# Changing a nanobody against an ASCH domain-containing protein

The surface that the nanobody covered on its target, an ASCH domain-containing protein, comprised a short helix, a neighboring strand and loop, and the end of the chain.

Target sequence: MKSIKFRENLSKLILQGEKDTTWRLFDDKDLTEGDVLNFLVWETGEEFATAKIIDVKETTFQNLTEEDWAGHEKFVSDEEMYKRYTEYYKREVTPDTKVKIIKFELV

Starting nanobody: QVQLVESGGGSVQAGGSLRLSCAASGSSISNYVMGWYRQAPGKQRELVAAISTSGVALYADFVKGRFTISRDNAKNTVYLQMNSLKPEDTAVYYCKALKPGPSESGRNPKYWGQGTQVTVSS

A model of the two together, with the target as the first chain:
Amino acid sequence: MKSIKFRENLSKLILQGEKDTTWRLFDDKDLTEGDVLNFLVWETGEEFATAKIIDVKETTFQNLTEEDWAGHEKFVSDEEMYKRYTEYYKREVTPDTKVKIIKFELV
Amino acid sequence: QVQLVESGGGSVQAGGSLRLSCAASGSSISNYVMGWYRQAPGKQRELVAAISTSGVALYADFVKGRFTISRDNAKNTVYLQMNSLKPEDTAVYYCKALKPGPSESGRNPKYWGQGTQVTVSS
Repeated sequence: MKSIKFRENLSKLILQGEKDTTWRLFDDKDLTEGDVLNFLVWETGEEFATAKIIDVKETTFQNLTEEDWAGHEKFVSDEEMYKRYTEYYKREVTPDTKVKIIKFELV
Repeated sequence: QVQLVESGGGSVQAGGSLRLSCAASGSSISNYVMGWYRQAPGKQRELVAAISTSGVALYADFVKGRFTISRDNAKNTVYLQMNSLKPEDTAVYYCKALKPGPSESGRNPKYWGQGTQVTVSS
């Protein structure tokens, strides 16, 4: 069973039902519709939920739609968003960078 | 469906403690993610604590170790132990249940209690 880690603040949003979408750049786990995932708290390693991927879409940052944002945490600006992803992945992130949009439900 | 009834609210001096209870009926909470929320006058409802079906507890930053969420599946009850209370904790506290599992819409059903008042005086 594949696992995804979320920072504690995002794990809270998932347990609240406020976050049901995650975005992945450079997906090394081949996250696919129908996959059942273990969700882990990054800081503690504790399994806090099990989820099923119900939809997967690929797009770019400049082509994100309202539907792609639905159920995803927001950023203060596009510049902050690109900066955070660049720092996280250690690779340049621009409006043309591909984004895998993954929608899930807790099971 | 699950029905939720909160109790244990009241008035307390700053520094005091209260224990809130959320009694569930209609379904076993063992299959639910449970949480406590609060709403102060003039503010939006906010998460205080959530506890997973497996017992993993997560807390809002403002809790700072003062509150503990727990579940007793045998009694079908969720608790919020509130210590070192501050006037800023004054609010109506709500219990929430979220049911995991396959859903037709891809959205997990959510259920709310009626709320219990907590008032902390300085």

Residues are numbered sequentially along each chain, without an antibody numbering scheme. All structures and binding changes here were predicted by computer, not observed in experiments.

The binder's framework, CDR1 and CDR2 met the target helix around K12, L15 and Q16. CDR2 also reached target E46 and F48, while CDR3 ran past G17 to E105, L106 and V107. Each variant carried one change to the binder and was compared with the working design, the best found up to that point.

## L98W

Binder L98, in CDR3, only grazed target L15, Q16, G17 and L106. L98W yielded a much looser predicted binder. Tryptophan pressed against those same residues, but binder Y37 lost target Q16, P100 lost V107, and N108 lost its hydrogen bond to L106. The large ring probably displaced its neighbors.

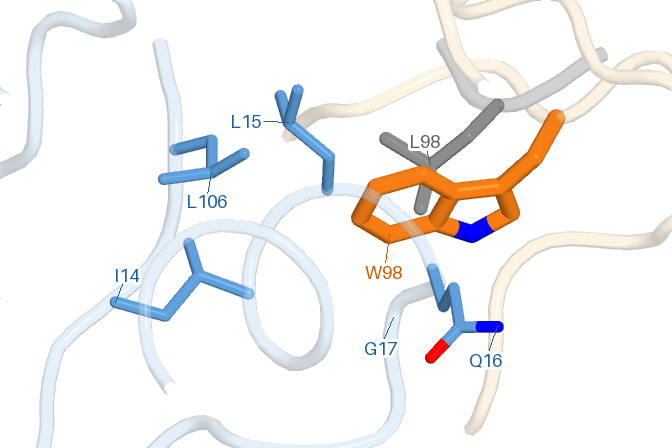
L98W near target L15, Q16, G17 and L106, with the old side chain gray, the new one orange and target residues blue. Each close-up shows one of several predicted models, with close polar atoms joined by dashes; the discussion ignores those that don't recur across predictions.

## L98D

The same lightly touching leucine became aspartate. The computed verdict was strongly unfavorable. No reliable bound arrangement emerged, perhaps because a charge is costly to shield from water between target L15 and L106.

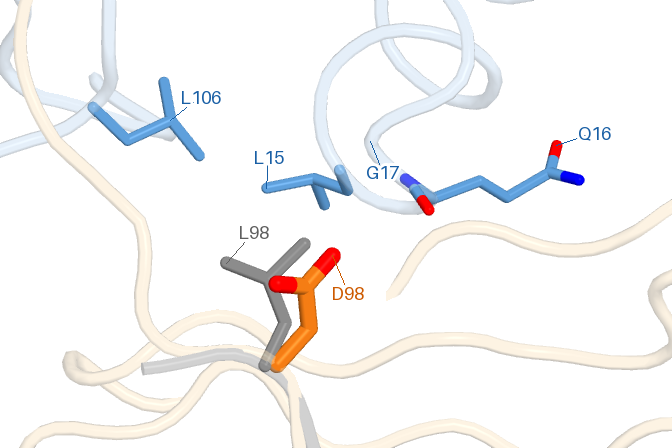
L98D laid onto the earlier pose, near target L15, Q16, G17 and L106.

## L98I

L98 next became its isomer, isoleucine. For this variant, predicted binding deteriorated. I98 rested against target Q16 alone. With tryptophan and aspartate also failing, the site appeared to select for leucine's shape as well as its hydrophobicity.

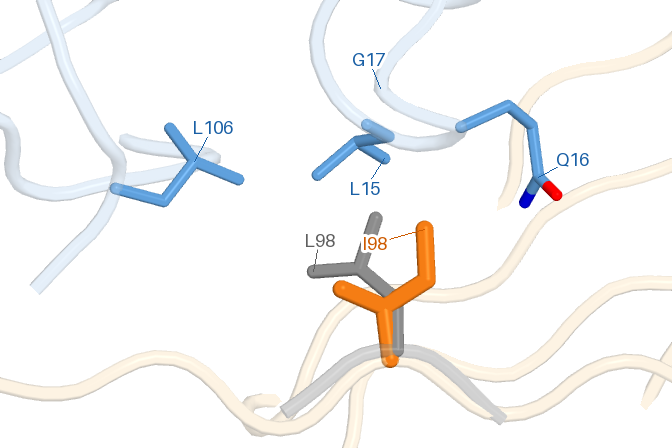
L98I near target L15, Q16, G17 and L106.

## G55R

Binder G55, in CDR2, had no lasting contact with the target. What G55R did to modelled binding was strengthen it. Arginine made no lasting contact either, but neighboring S54 gained a hydrogen bond to the backbone of target E47. Replacing flexible glycine may have steadied the loop, or the positive charge may have suited the acidic E46 and E47. G55R joined the working design.

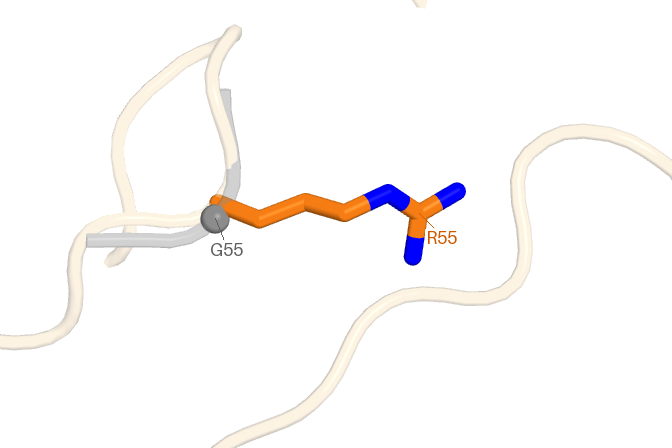
G55R, with no target residue close enough to draw.

## K96S

Binder K96, at the base of CDR3, hydrogen-bonded to the backbone of target Q16. Grafting K96S onto the working design greatly loosened its predicted grip. The complex could not be modelled with confidence. Serine was probably too short to reach the carbonyl, and it lacked the positive charge that suits the end of a helix.

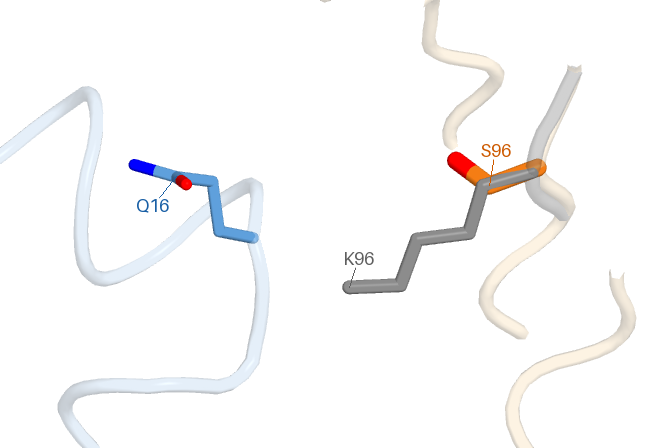
K96S laid onto the earlier pose, near target Q16.

## L58Q

Binder L58, in CDR2, lay against target E8, S11, K12 and L15. L58Q yielded a binder expected to grip far less firmly, and its placement was uncertain. A polar amide probably made a poor cover for L15 and the nonpolar stem of K12.

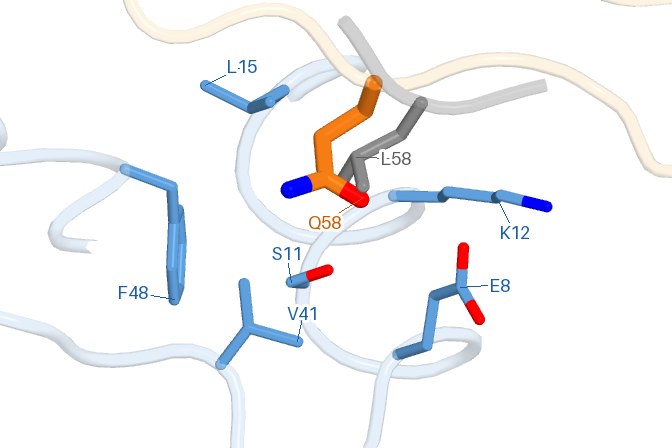
L58Q among target E8, S11, K12, L15, V41 and F48.

## N108R

Binder N108, in CDR3, hydrogen-bonded to the backbone of target L106. N108R gave a looser binder in the model. Arginine merely brushed target G17 and E105, and binder S103 lost its hydrogen bonds to E105. The longer side chain apparently unsettled the loop without gaining a salt bridge.

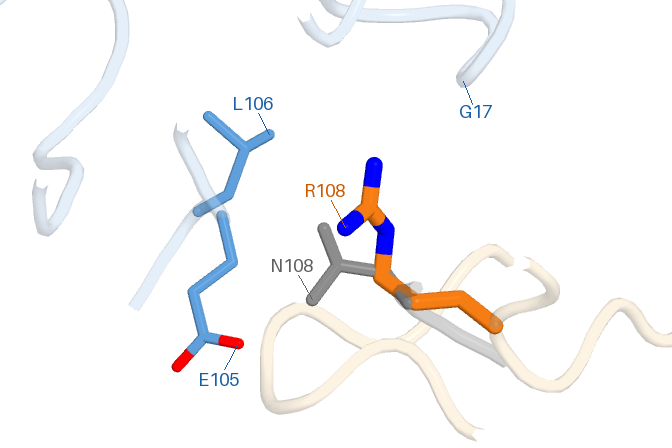
N108R near target G17, E105 and L106.

## S52T

Binder S52, in CDR2, sat against target L15 and F48. For S52T, the predicted verdict was strongly unfavorable. No trustworthy complex was obtained, suggesting that even an added methyl group crowded this spot.

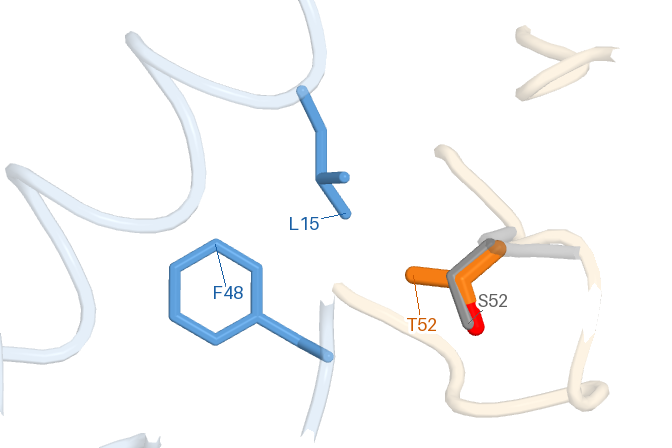
S52T laid onto the earlier pose, near target L15 and F48.

## V56F

Binder V56, in CDR2, touched target E46 and F48. With V56F, computed binding deteriorated sharply. The ring kept those contacts and reached target V41, while binder L98 settled against G17. However, binder S52 left L15 and F48, and S54 lost its bond to E47. The extra bulk may have pushed CDR2 out of place.

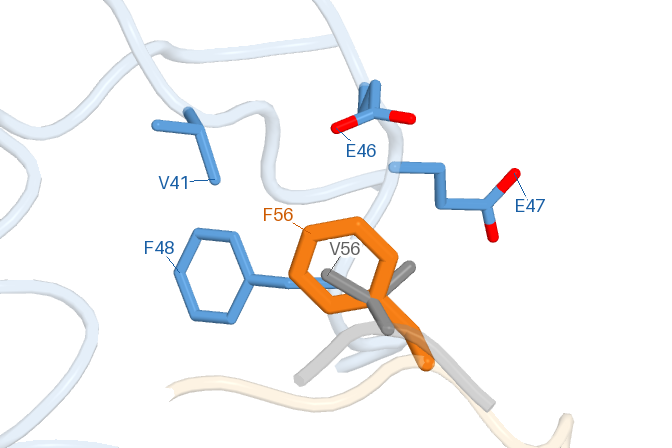
V56F near target V41, E46, E47 and F48.

## N108D

Binder N108, the partner of target L106's backbone, became aspartate. The predicted effect was to weaken binding greatly, and the binder had no dependable position. Aspartate resembles asparagine in shape but cannot donate a hydrogen bond, and target E105 may have repelled it. Together with N108R, this pointed to a need for a compact, neutral donor.

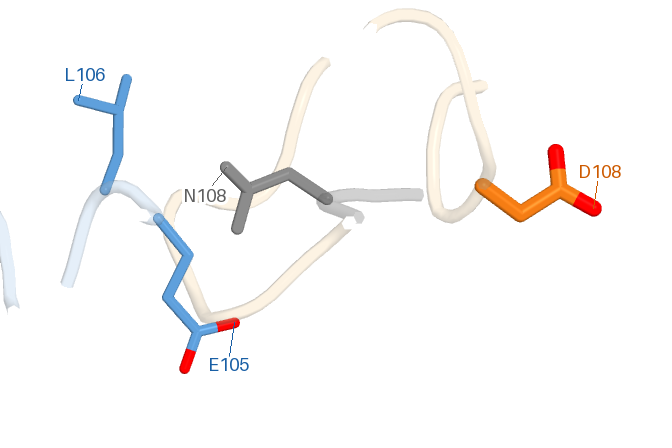
N108D laid onto the earlier pose, near target E105 and L106.

## G101Y

Binder G101, in CDR3, shared a backbone-to-backbone hydrogen bond with target L106. Adding G101Y loosened the modelled grip. Tyrosine leaned on target V107, but the backbone bond disappeared, as did binder S103's bonds to E105. A side chain here probably hindered the close approach of the chains.

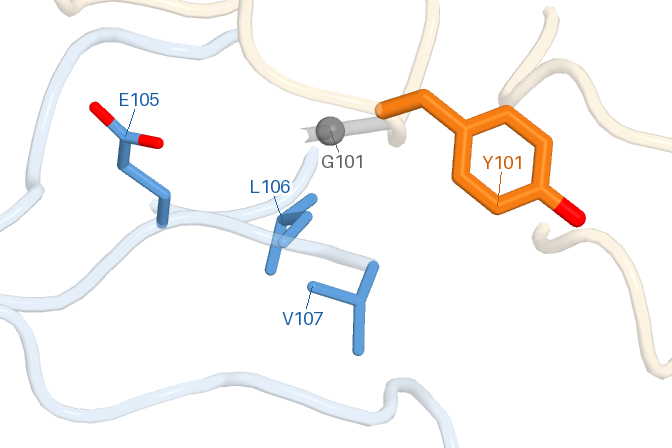
G101Y near target E105, L106 and V107.

## S52Y

Binder S52, beside target L15 and F48, became tyrosine. The variant was predicted to grip far less firmly, with no well-defined binding mode. As with threonine, lack of room was the likely cause.

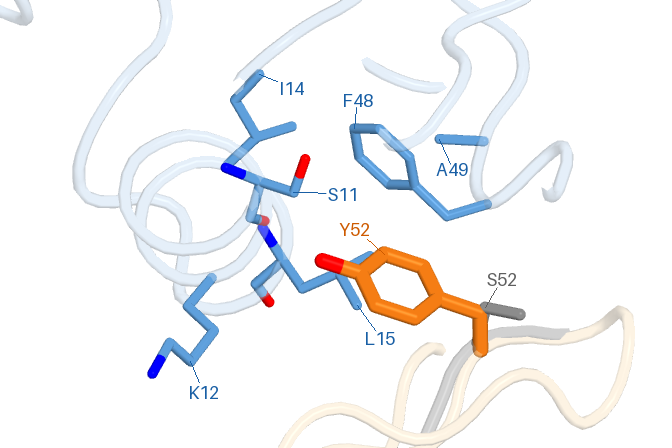
S52Y laid onto the earlier pose, among target S11, K12, I14, L15, F48 and A49.

## S54I

Binder S54, in CDR2, had hydrogen-bonded to the backbone of target E47 since G55R. S54I produced a looser predicted binder. Isoleucine lay against target E47 and F48, and binder S52 traded its packing with F48 for a hydrogen bond to that residue's backbone. Farther away, binder S103 let go of E105. The new contacts apparently did not repay the lost bonds.

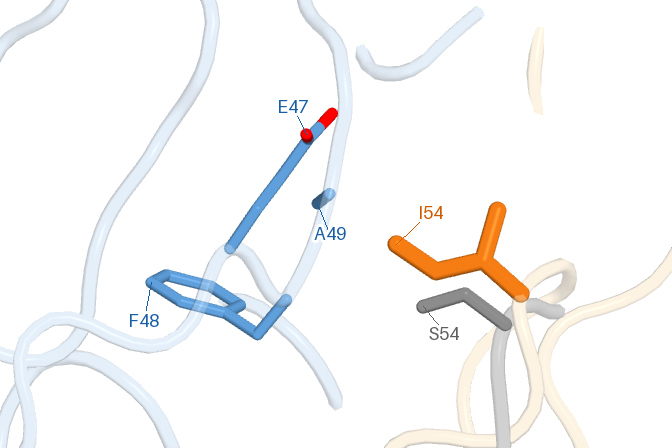
S54I near target E47, F48 and A49.

## S103D

Binder S103, in CDR3, bonded to target E105 through both backbone and side chain. The computed verdict on S103D was strongly unfavorable. The docking became uncertain, plausibly because a hydroxyl donor had given way to a negative charge facing another negative charge.

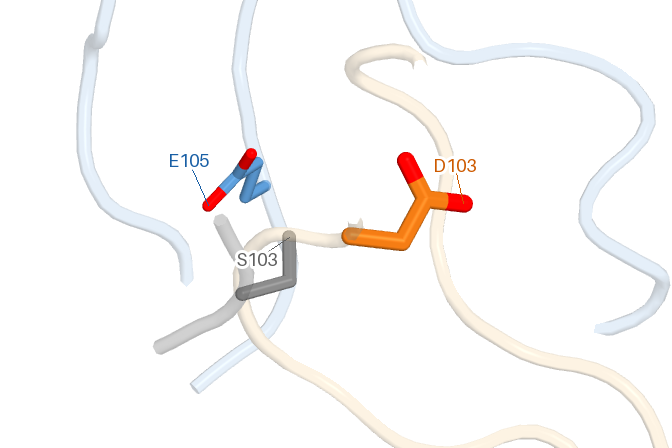
S103D beside target E105.

## L58I

Binder L58, lying across target E8, S11, K12 and L15, became isoleucine. Predicted binding deteriorated greatly, and no convincing complex formed. Since glutamine had also failed, leucine probably mattered for both its nonpolar surface and its shape; isoleucine branches closer to the backbone.

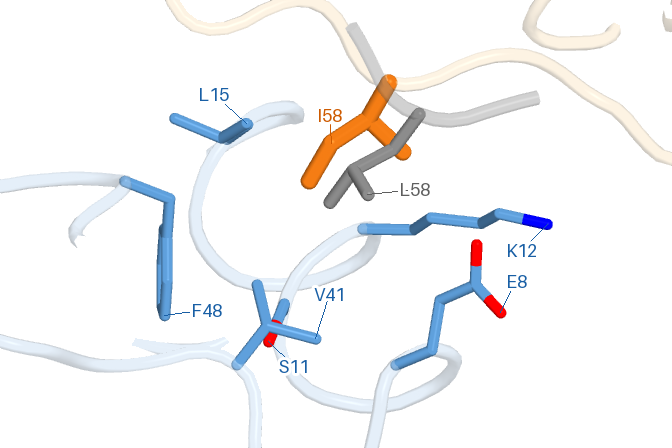
L58I among target E8, S11, K12, L15, V41 and F48.

## V33D

Binder V33, in CDR1, rested on target L15. V33D left modelled binding about as it was. Aspartate still touched L15, binder M34 gained a backbone hydrogen bond to Q16, and Y37 gained a hydrogen bond and packing with E18. Meanwhile, binder S52 lost F48, S54 lost E47 and L58 lost L15. Gains and losses seemed to cancel, and the working design kept valine.

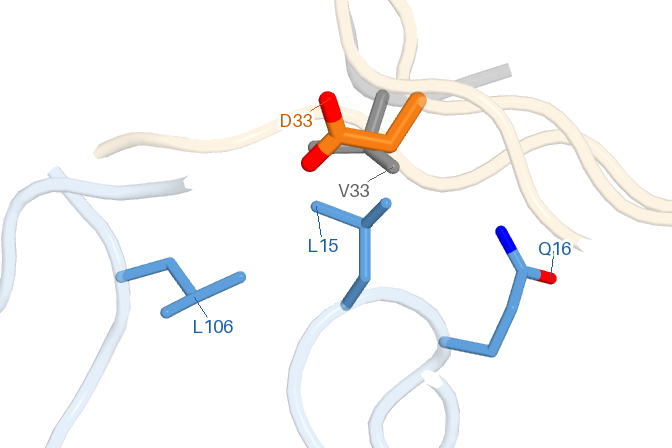
V33D near target L15, Q16 and L106.

## G101L

Binder G101, whose backbone paired with target L106, became leucine. This change greatly loosened the predicted grip and left the binding geometry unresolved. Leucine and tyrosine both failing suggested that the loop needed glycine's small size or backbone freedom.

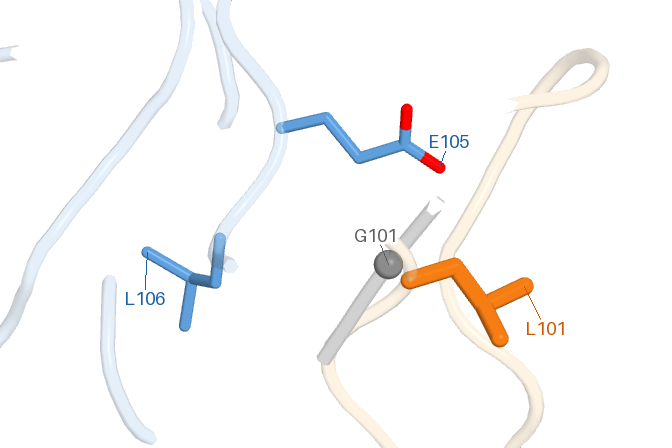
G101L near target E105 and L106.

## P100L

Binder P100, in CDR3, lay against target L106 and V107. P100L yielded a binder expected to grip far more firmly. Leucine kept those contacts, and its neighbors closed in: binder L98 on G17, P102 on V107 and N108 on L106. Binder S52 lost touch with L15 and F48. Removing proline's rigid ring probably let CDR3 settle while keeping a hydrophobic group on this patch. P100L joined G55R in the working design.

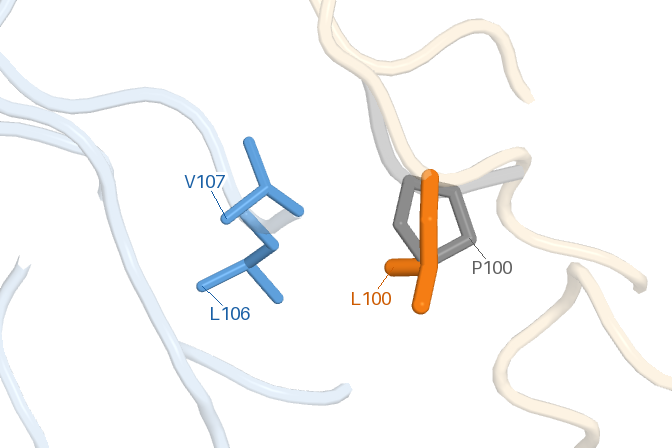
P100L against target L106 and V107.

## Y59K

Binder Y59, in CDR2, hydrogen-bonded through its backbone to target K12. Y59K gave a predicted binder about equivalent to the working design. The bond persisted, as might be expected when the side chain plays no part in it. Binder P102 lost its distant contact with V107, for no evident reason. The change was not kept.

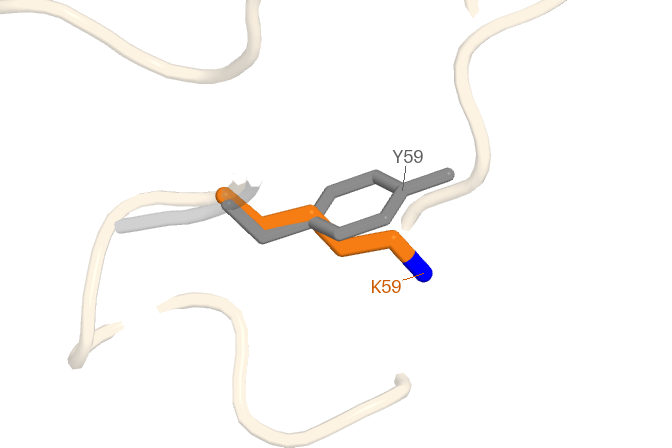
Y59K, with no target residue close enough to draw.

## The resulting design

The best design combined G55R and P100L. It was predicted to bind far better than the starting nanobody, and its interface was modelled with confidence.

Final nanobody: QVQLVESGGGSVQAGGSLRLSCAASGSSISNYVMGWYRQAPGKQRELVAAISTSRVALYADFVKGRFTISRDNAKNTVYLQMNSLKPEDTAVYYCKALKLGPSESGRNPKYWGQGTQVTVSS

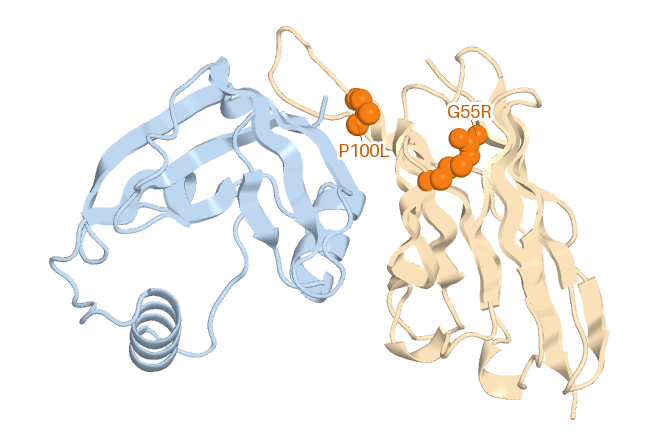
The final complex, with the target pale blue, the binder pale orange and the side chains changed from the start as orange spheres.

## What this target wants from a binder

Along the target helix, the predictions favored leucine at binder position 58, covering S11, K12 and L15, and lysine at 96, reaching Q16's backbone. Binder Y37, L47, A50 and the D61 salt bridge to K12 also supported this surface but were never varied. Position 33 tolerated aspartate, and 59 tolerated lysine.

At the end of the target chain, the predictions favored leucine at binder positions 98 and 100, glycine at 101 for backbone pairing with L106, and small neutral hydrogen-bond donors at 103 and 108. Near target E46, E47 and F48, they favored serine at 52 and 54 and a compact valine at 56, with arginine at 55 apparently helping indirectly.

The changes to avoid were added bulk at 52, 56, 98 or 101, negative charge at 98, 103 or 108, and isoleucine in place of leucine at 58 or 98. New contacts made by a larger side chain often came with weaker predicted binding when its neighbors lost their own.